Supplementary Note: Sequential Mutation of a 76-Residue Minibinder Against a Cyclic Nucleotide-Binding Domain-Containing Protein

The target is a cyclic nucleotide-binding domain-containing protein; the sequence shown may be one domain of it.

Target sequence: MAGKFVISKGNDGKSYFVLKAGNGEVILQSQGYSSQSACENGIESVRKNSQDDGRFEKKTAKDGRFYFGLNASNGQQIGKSQMYKSESGRNNGISSVARNAPDAKVVEE

Starting binder sequence: SREEAEEEYFKILDDAPEELRGPLQDLQFGFKIGFDIERLYKKLIKAMGKVDPKPYPRVKYLYKLMVKVIKEEENQ

All structures and binding effects in this note are computed, not measured by experiment.

1. Round 1 applies Glu18Ile/Arg39Lys to the starting design, and the pair is predicted to weaken binding by a large margin. The starting design remains the current lead. Binder Glu18, in helix 2, has only marginal contact with target Asn23, while Ile18 rests against target Glu25. In helix 3, Arg39 forms a salt bridge with target Glu109 that Lys39 does not keep. Binder Ile33 also loses its contact with Gly10 and its backbone hydrogen bond with Asn11. A likely reason is the lost charge pairing at Glu109, though the two mutations are not separated.

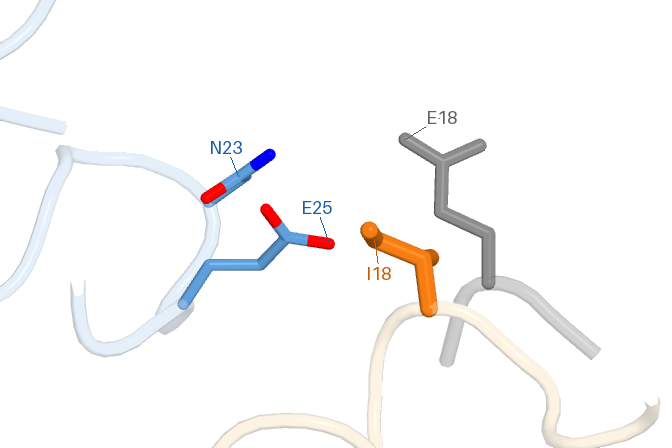
Close-up of Glu18Ile, with the old side chain gray, the new one orange and target residues Asn23 and Glu25 blue. Dashes in these pictures mark polar contacts in a single prediction; some don't hold up in repeat predictions, and the text doesn't count them.

2. Round 2 introduces Asp26Met/Lys32Arg/Phe35Arg/Ile37Leu, also into the starting design. Predicted binding is improved, and all four mutations enter the current lead. In helix 2, Asp26 gives up a salt bridge with target Lys20, and Met26 packs against Val18, Lys20 and Val26. Lys32 sits near the like-charged Lys80; Arg32 instead hydrogen-bonds to Gln29 and to the backbone of Ser30. In the loop, Phe35 packs on Ser8 and Glu109, whereas Arg35 hydrogen-bonds to Ser8 and to the backbone of Glu109. Residue 37 has no steady target contact before or after. The new polar contacts of the two arginines plausibly contribute, but no single mutation can be credited.

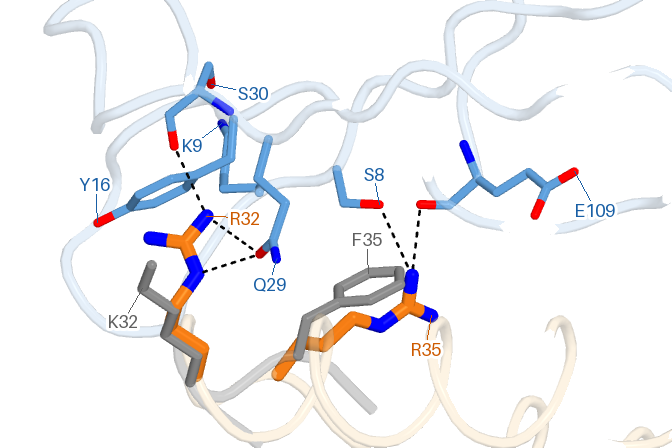
Close-up of Phe35Arg and Lys32Arg, with target residues Ser8, Lys9, Tyr16, Gln29, Ser30 and Glu109.

3. Round 3 tests Phe10Glu/Met26Thr/Arg32Lys/Lys50Glu in the current lead. Predicted binding is essentially unchanged, so none of the four is carried forward. In helix 1, Phe10 packs on target Arg65 and Met83; Glu10 replaces this with a salt bridge to Arg65. Thr26 keeps only Lys20 as a partner, adding a hydrogen bond to it. Lys32 retains the hydrogen bond to Gln29 but loses the one to Ser30 and returns close to Lys80. Residue 50 touches nothing steadily in either form. The level result may reflect gains and losses that offset each other, such as the new charge pairing at Arg65 against the renewed like-charge contact at Lys80.

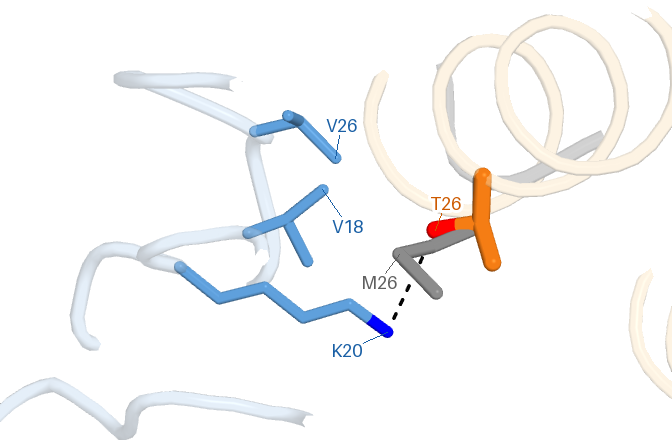
Close-up of Met26Thr, with target residues Val18, Lys20 and Val26.

4. Round 4 replaces two helix 2 residues, Arg32Leu/Ile33Met. The modelled interaction gets much weaker, and the current lead stands. Arg32 hydrogen-bonds to target Gln29 and the backbone of Ser30. Its neighbor Ile33 packs on Ser8, Gly10 and Tyr16 and shares a backbone hydrogen bond with Asn11. The variant has no reliably predicted placement on the target, so its own contacts cannot be read. One plausible factor is that leucine's side chain cannot form the hydrogen bonds arginine makes.

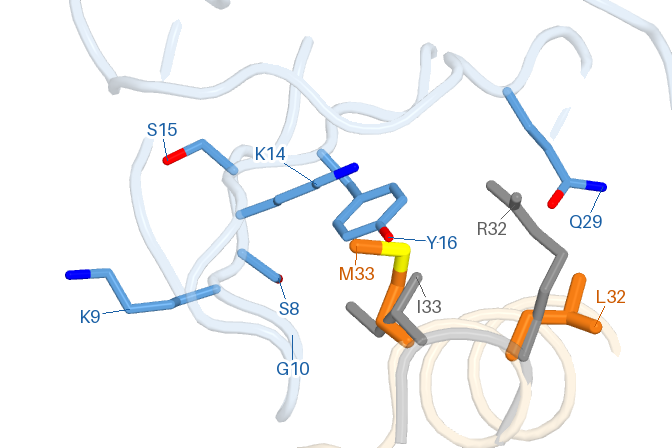
Close-up of Ile33Met and Arg32Leu, the variant laid onto the earlier design's pose, with target residues Ser8, Lys9, Gly10, Lys14, Ser15, Tyr16 and Gln29.

5. In round 5 the mutations are Phe10Tyr/Gln25Arg/Gln28Arg/Arg32Met, and together they are predicted to be highly damaging. The current lead is kept. Several contacts look richer: Tyr10 keeps Arg65 and Met83 and adds a hydrogen bond to the Met83 backbone, Arg25 gains a salt bridge with target Glu25, and Arg28 packs on Gln82. Against this, Arg25 no longer hydrogen-bonds to the Val26 backbone, and Met32 packs on Tyr16 in place of arginine's hydrogen bonds to Gln29 and Ser30. Those lost polar contacts may matter, but the contacts alone do not account for so large a drop.

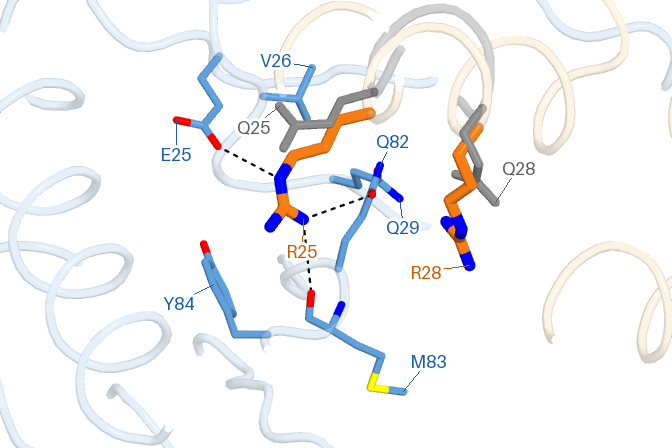
Close-up of Gln25Arg and Gln28Arg, with target residues Glu25, Val26, Gln29, Gln82, Met83 and Tyr84.

6. Round 6 makes Met26Thr/Arg35Phe, with a large predicted loss; the current lead does not change. Thr26 gives up packing on Val18, Lys20 and Val26 for a hydrogen bond to Lys20. Phe35, the starting residue in this loop, packs on Ser8 and Glu109 but cannot reproduce arginine's hydrogen bonds to Ser8 and the Glu109 backbone. Binder Lys43 also loses its salt bridge with Glu109. Since Met26Thr also occurs in the level set of round 3, Arg35Phe is the likelier source of the loss, although the other mutations there could have masked a cost.

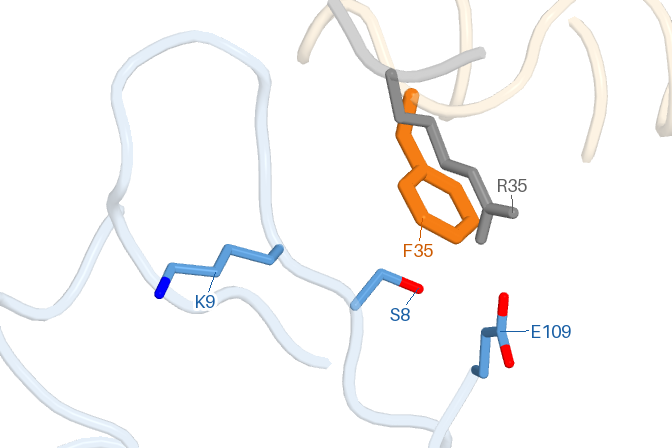
Close-up of Arg35Phe, with target residues Ser8, Lys9 and Glu109.

7. Round 7 combines Gly22Tyr/Arg32Ile/Arg35Pro/Arg39Gln. Predicted binding is greatly reduced, and the current lead is retained. Gly22, in helix 2, lies lightly against target Gly24 and Glu25. Arg32 and Arg35 supply the hydrogen bonds already described, while Arg39 has no steady contact in this lead. No dependable pose emerges for the variant. The set removes three positive charges and puts a bulky tyrosine where glycine sits close to the target, so crowding and lost polar contacts are both possible causes.

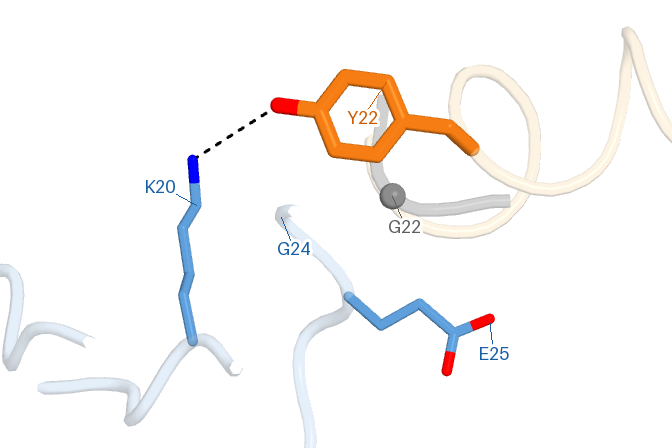
Close-up of Gly22Tyr, with target residues Lys20, Gly24 and Glu25.

8. Round 8 brings Phe10Leu/Phe29His, which is predicted to be advantageous. Both mutations join the current lead. Leu10 keeps the packing on target Arg65 and Met83. In helix 2, Phe29 packs on Ser8, Tyr16 and Val18, whereas His29 touches only Val18. Elsewhere, the backbone of binder Asp14 gains a hydrogen bond to Lys85, and Arg35 now packs on Gly10 and Asn11. Arg32 loses its hydrogen bond to Gln29, and Met26 loses Val18. The contact changes are mixed and do not clearly explain the gain, nor do they show which mutation brings it.

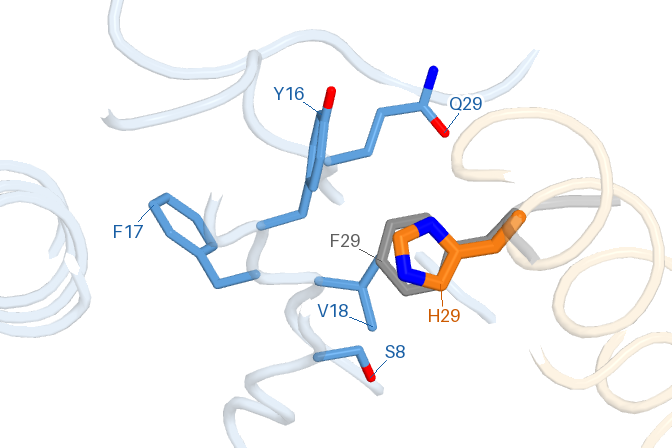
Close-up of Phe29His, with target residues Ser8, Tyr16, Phe17, Val18 and Gln29.

9. Round 9 pairs Asp14Gly/Arg32Glu, and a large predicted loss follows. The current lead is unchanged. Asp14, in helix 1, forms a salt bridge with target Arg65 and a backbone hydrogen bond to Lys85; Gly14 keeps only the latter. Arg32 packs on Gln29 and hydrogen-bonds to the backbone of Ser30, but Glu32 makes only slight contact with Gln29. The likely cause is the loss of both side chains' polar contacts, in shares that cannot be told apart.

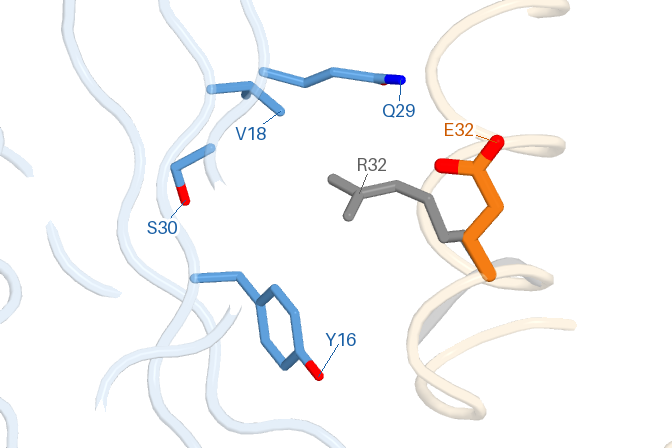
Close-up of Arg32Glu, with target residues Tyr16, Val18, Gln29 and Ser30.

10. Round 10 tries Asp14Thr/Glu18Leu, and predicted binding is plainly reduced, so the current lead holds. Thr14 has only faint contact with Arg65 and Lys85, losing both the salt bridge and the backbone hydrogen bond. Glu18 lies near the like-charged target Glu25; Leu18 removes that unfavorable pairing but finds no steady contact of its own. Threonine's lack of charge offers a reasonable explanation, with the effect of Leu18 unresolved.

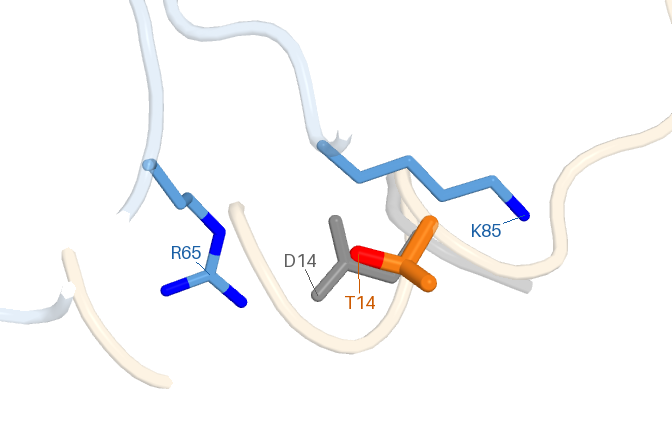
Close-up of Asp14Thr, with target residues Arg65 and Lys85.

11. Round 11 applies Glu18Pro/Met26Asp/His29Phe/Gly30Ala. The modelled interaction becomes far weaker, and none of the set is adopted. Asp26 restores the starting design's salt bridge with target Lys20 in place of packing on Lys20 and Val26. Phe29, also a starting residue, packs on Tyr16 as well as Val18. Pro18 makes no steady contact, and position 30 has none in either form. Because the restored residues make sensible contacts, the interface does not explain the size of the loss.

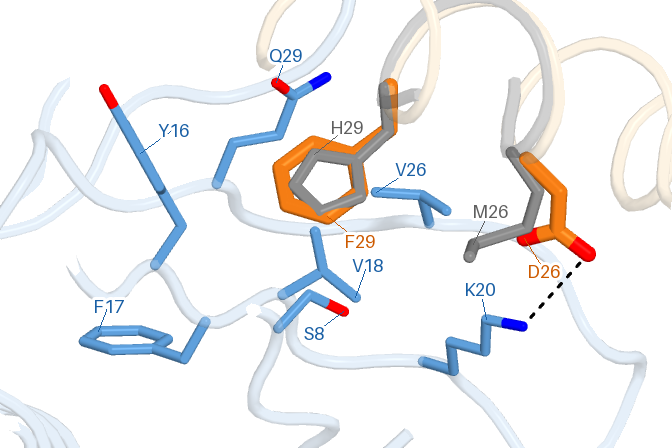
Close-up of His29Phe and Met26Asp, with target residues Ser8, Tyr16, Phe17, Val18, Lys20, Val26 and Gln29.

12. Round 12 makes Gln25Ile/Met26Val in helix 2, a change predicted to be strongly damaging; the current lead stays in place. Gln25 packs on target Glu25 and Val26 and hydrogen-bonds to Gln82 and the Val26 backbone. Met26 packs on Lys20 and Val26. The variant yields no trustworthy pose. Isoleucine's side chain cannot hydrogen-bond, which may explain part of the loss, while valine's smaller size could add to it.

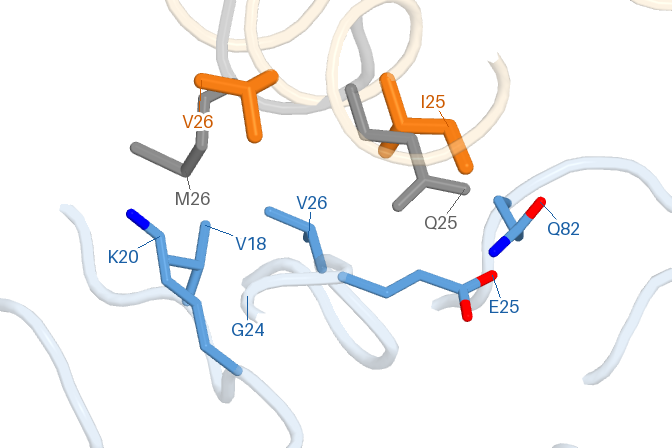
Close-up of Gln25Ile and Met26Val, with target residues Val18, Lys20, Gly24, Glu25, Val26 and Gln82.

13. Round 13 introduces Leu10Met/Gln25Arg/Ile33Leu/Arg35Asp, and a large predicted loss leaves the current lead as it was. Leu10 packs on Arg65 and Met83, Gln25 holds its hydrogen bonds to Gln82 and Val26, Ile33 packs on Gly10 and Tyr16, and Arg35 packs on Gly10 and Asn11. The variant's placement is too uncertain to show what replaces them. Reversing the charge at position 35, close to target Lys9, is the most drastic chemical change, but its share is unknown.

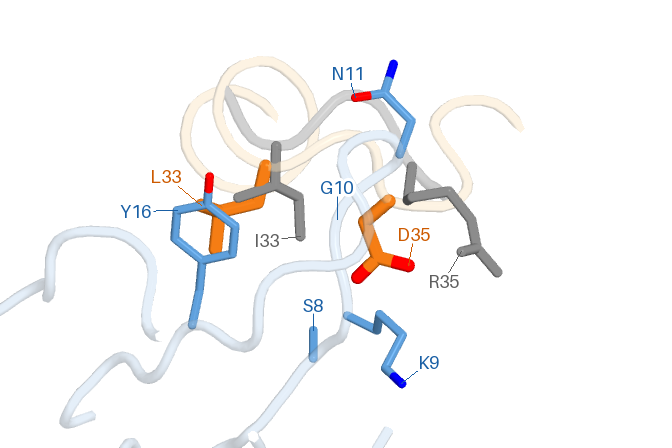
Close-up of Ile33Leu and Arg35Asp, the variant laid onto the earlier design's pose, with target residues Ser8, Lys9, Gly10, Asn11 and Tyr16.

14. Round 14 places Gly22Ala/Gln25Phe/Met26Gln/Arg32Asn along helix 2. Binding is predicted to weaken greatly, and the current lead persists. The set alters the light contact of Gly22 with Gly24 and Glu25, the hydrogen bonds of Gln25, the packing of Met26 and the contacts of Arg32 with Gln29 and Ser30. No confident arrangement is predicted for the variant. Phenylalanine cannot replace glutamine's side-chain hydrogen bonds, a probable but not isolated contribution.

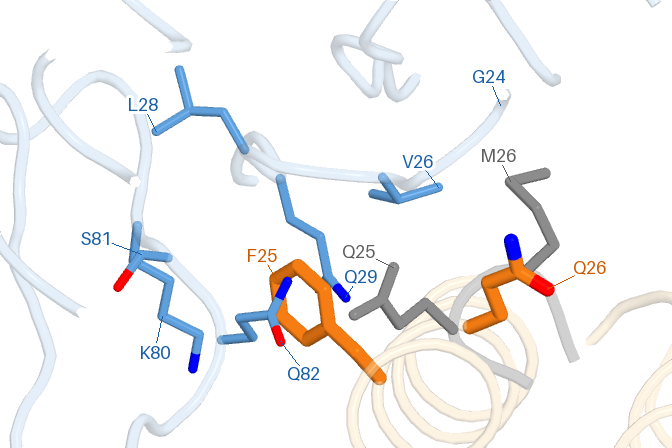
Close-up of Gln25Phe and Met26Gln, with target residues Gly24, Val26, Leu28, Gln29, Lys80, Ser81 and Gln82.

15. Round 15 tests Leu13Ala/Glu18Arg/Gly22Gln/Arg35Tyr, which is predicted to be severely damaging, and the current lead remains. Leu13, in helix 1, has slight contact with Gln82 and Met83. Glu18 is near target Glu25, so Arg18 should suit the local charge better, yet the set still fails to give a clear pose. Gly22 lies close to Gly24 and Glu25, and Arg35 packs on Gly10 and Asn11. The added bulk of Gln22 and the lost charge at position 35 are possible causes.

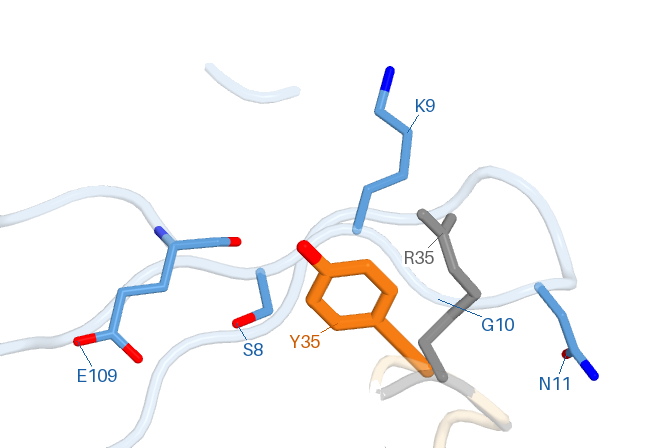
Close-up of Arg35Tyr, the variant laid onto the earlier design's pose, with target residues Ser8, Lys9, Gly10, Asn11 and Glu109.

16. Round 16 applies Leu10Val/Arg21Lys/Arg32Ile/Ile33Thr, with predicted binding sharply reduced and the current lead kept. Arg21, in helix 2, pairs with target Glu25 through a salt bridge and hydrogen-bonds to Gln82. Leu10, Arg32 and Ile33 make the contacts described above. Again, the variant cannot be placed with confidence. The set trims nonpolar bulk at positions 10 and 33 and removes the charge at 32, all plausible contributors.

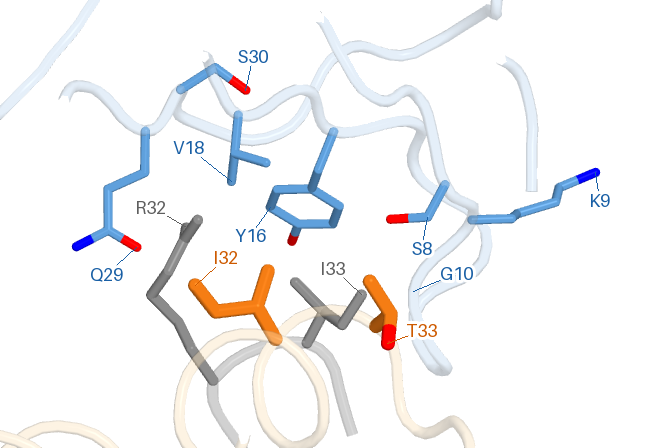
Close-up of Ile33Thr and Arg32Ile, with target residues Ser8, Lys9, Gly10, Tyr16, Val18, Gln29 and Ser30.

The best design overall is the lead set in round 8. It carries Phe10Leu, Asp26Met, Phe29His, Lys32Arg, Phe35Arg and Ile37Leu, and is predicted to bind far more strongly than the starting design.

Final binder sequence: SREEAEEEYLKILDDAPEELRGPLQMLQHGFRIGRDLERLYKKLIKAMGKVDPKPYPRVKYLYKLMVKVIKEEENQ

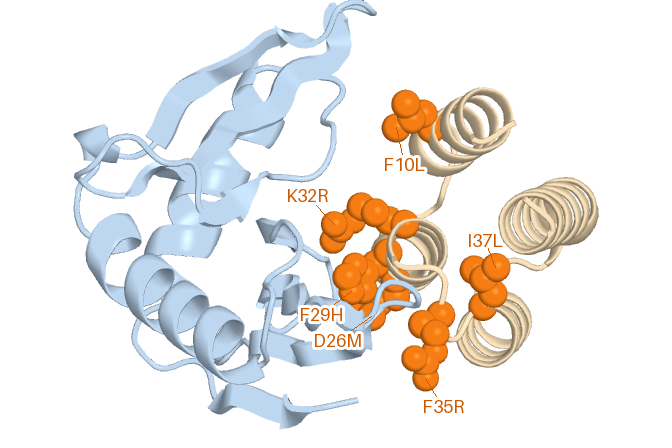
The whole final complex, target pale blue and binder pale orange, with the side chains that differ from the start shown as orange spheres.

For this target, the predictions favor a binder whose helix 2 carries most of the interface. Position 32 suits arginine, which reaches Gln29 and Ser30; lysine appears in a level set, but nonpolar residues, glutamate and asparagine appear only in sets with large losses. Position 25 suits glutamine, whose hydrogen bonds to Gln82 and Val26 are not bettered by arginine, isoleucine or phenylalanine. Position 33 calls for isoleucine against Gly10 and Tyr16, and position 26 for methionine, although threonine may be tolerated there. Arg21 faces Glu25, and Gly22 is best left small. Histidine at position 29 comes with a gain, but the reason is unclear.

In helix 1, position 10 needs a nonpolar side chain against Arg65 and Met83, preferably leucine, and position 14 needs aspartate to pair with Arg65. In the loop, position 35 favors arginine over phenylalanine, tyrosine, proline or aspartate. In helix 3, Arg39 can pair with Glu109. What to avoid is losing polar or charged partners at positions 14, 25, 32 and 35. Replacing Glu18 to relieve its closeness to Glu25 has not helped in any set. Most of these mutations were tested in combination, so the advice for any single position remains provisional.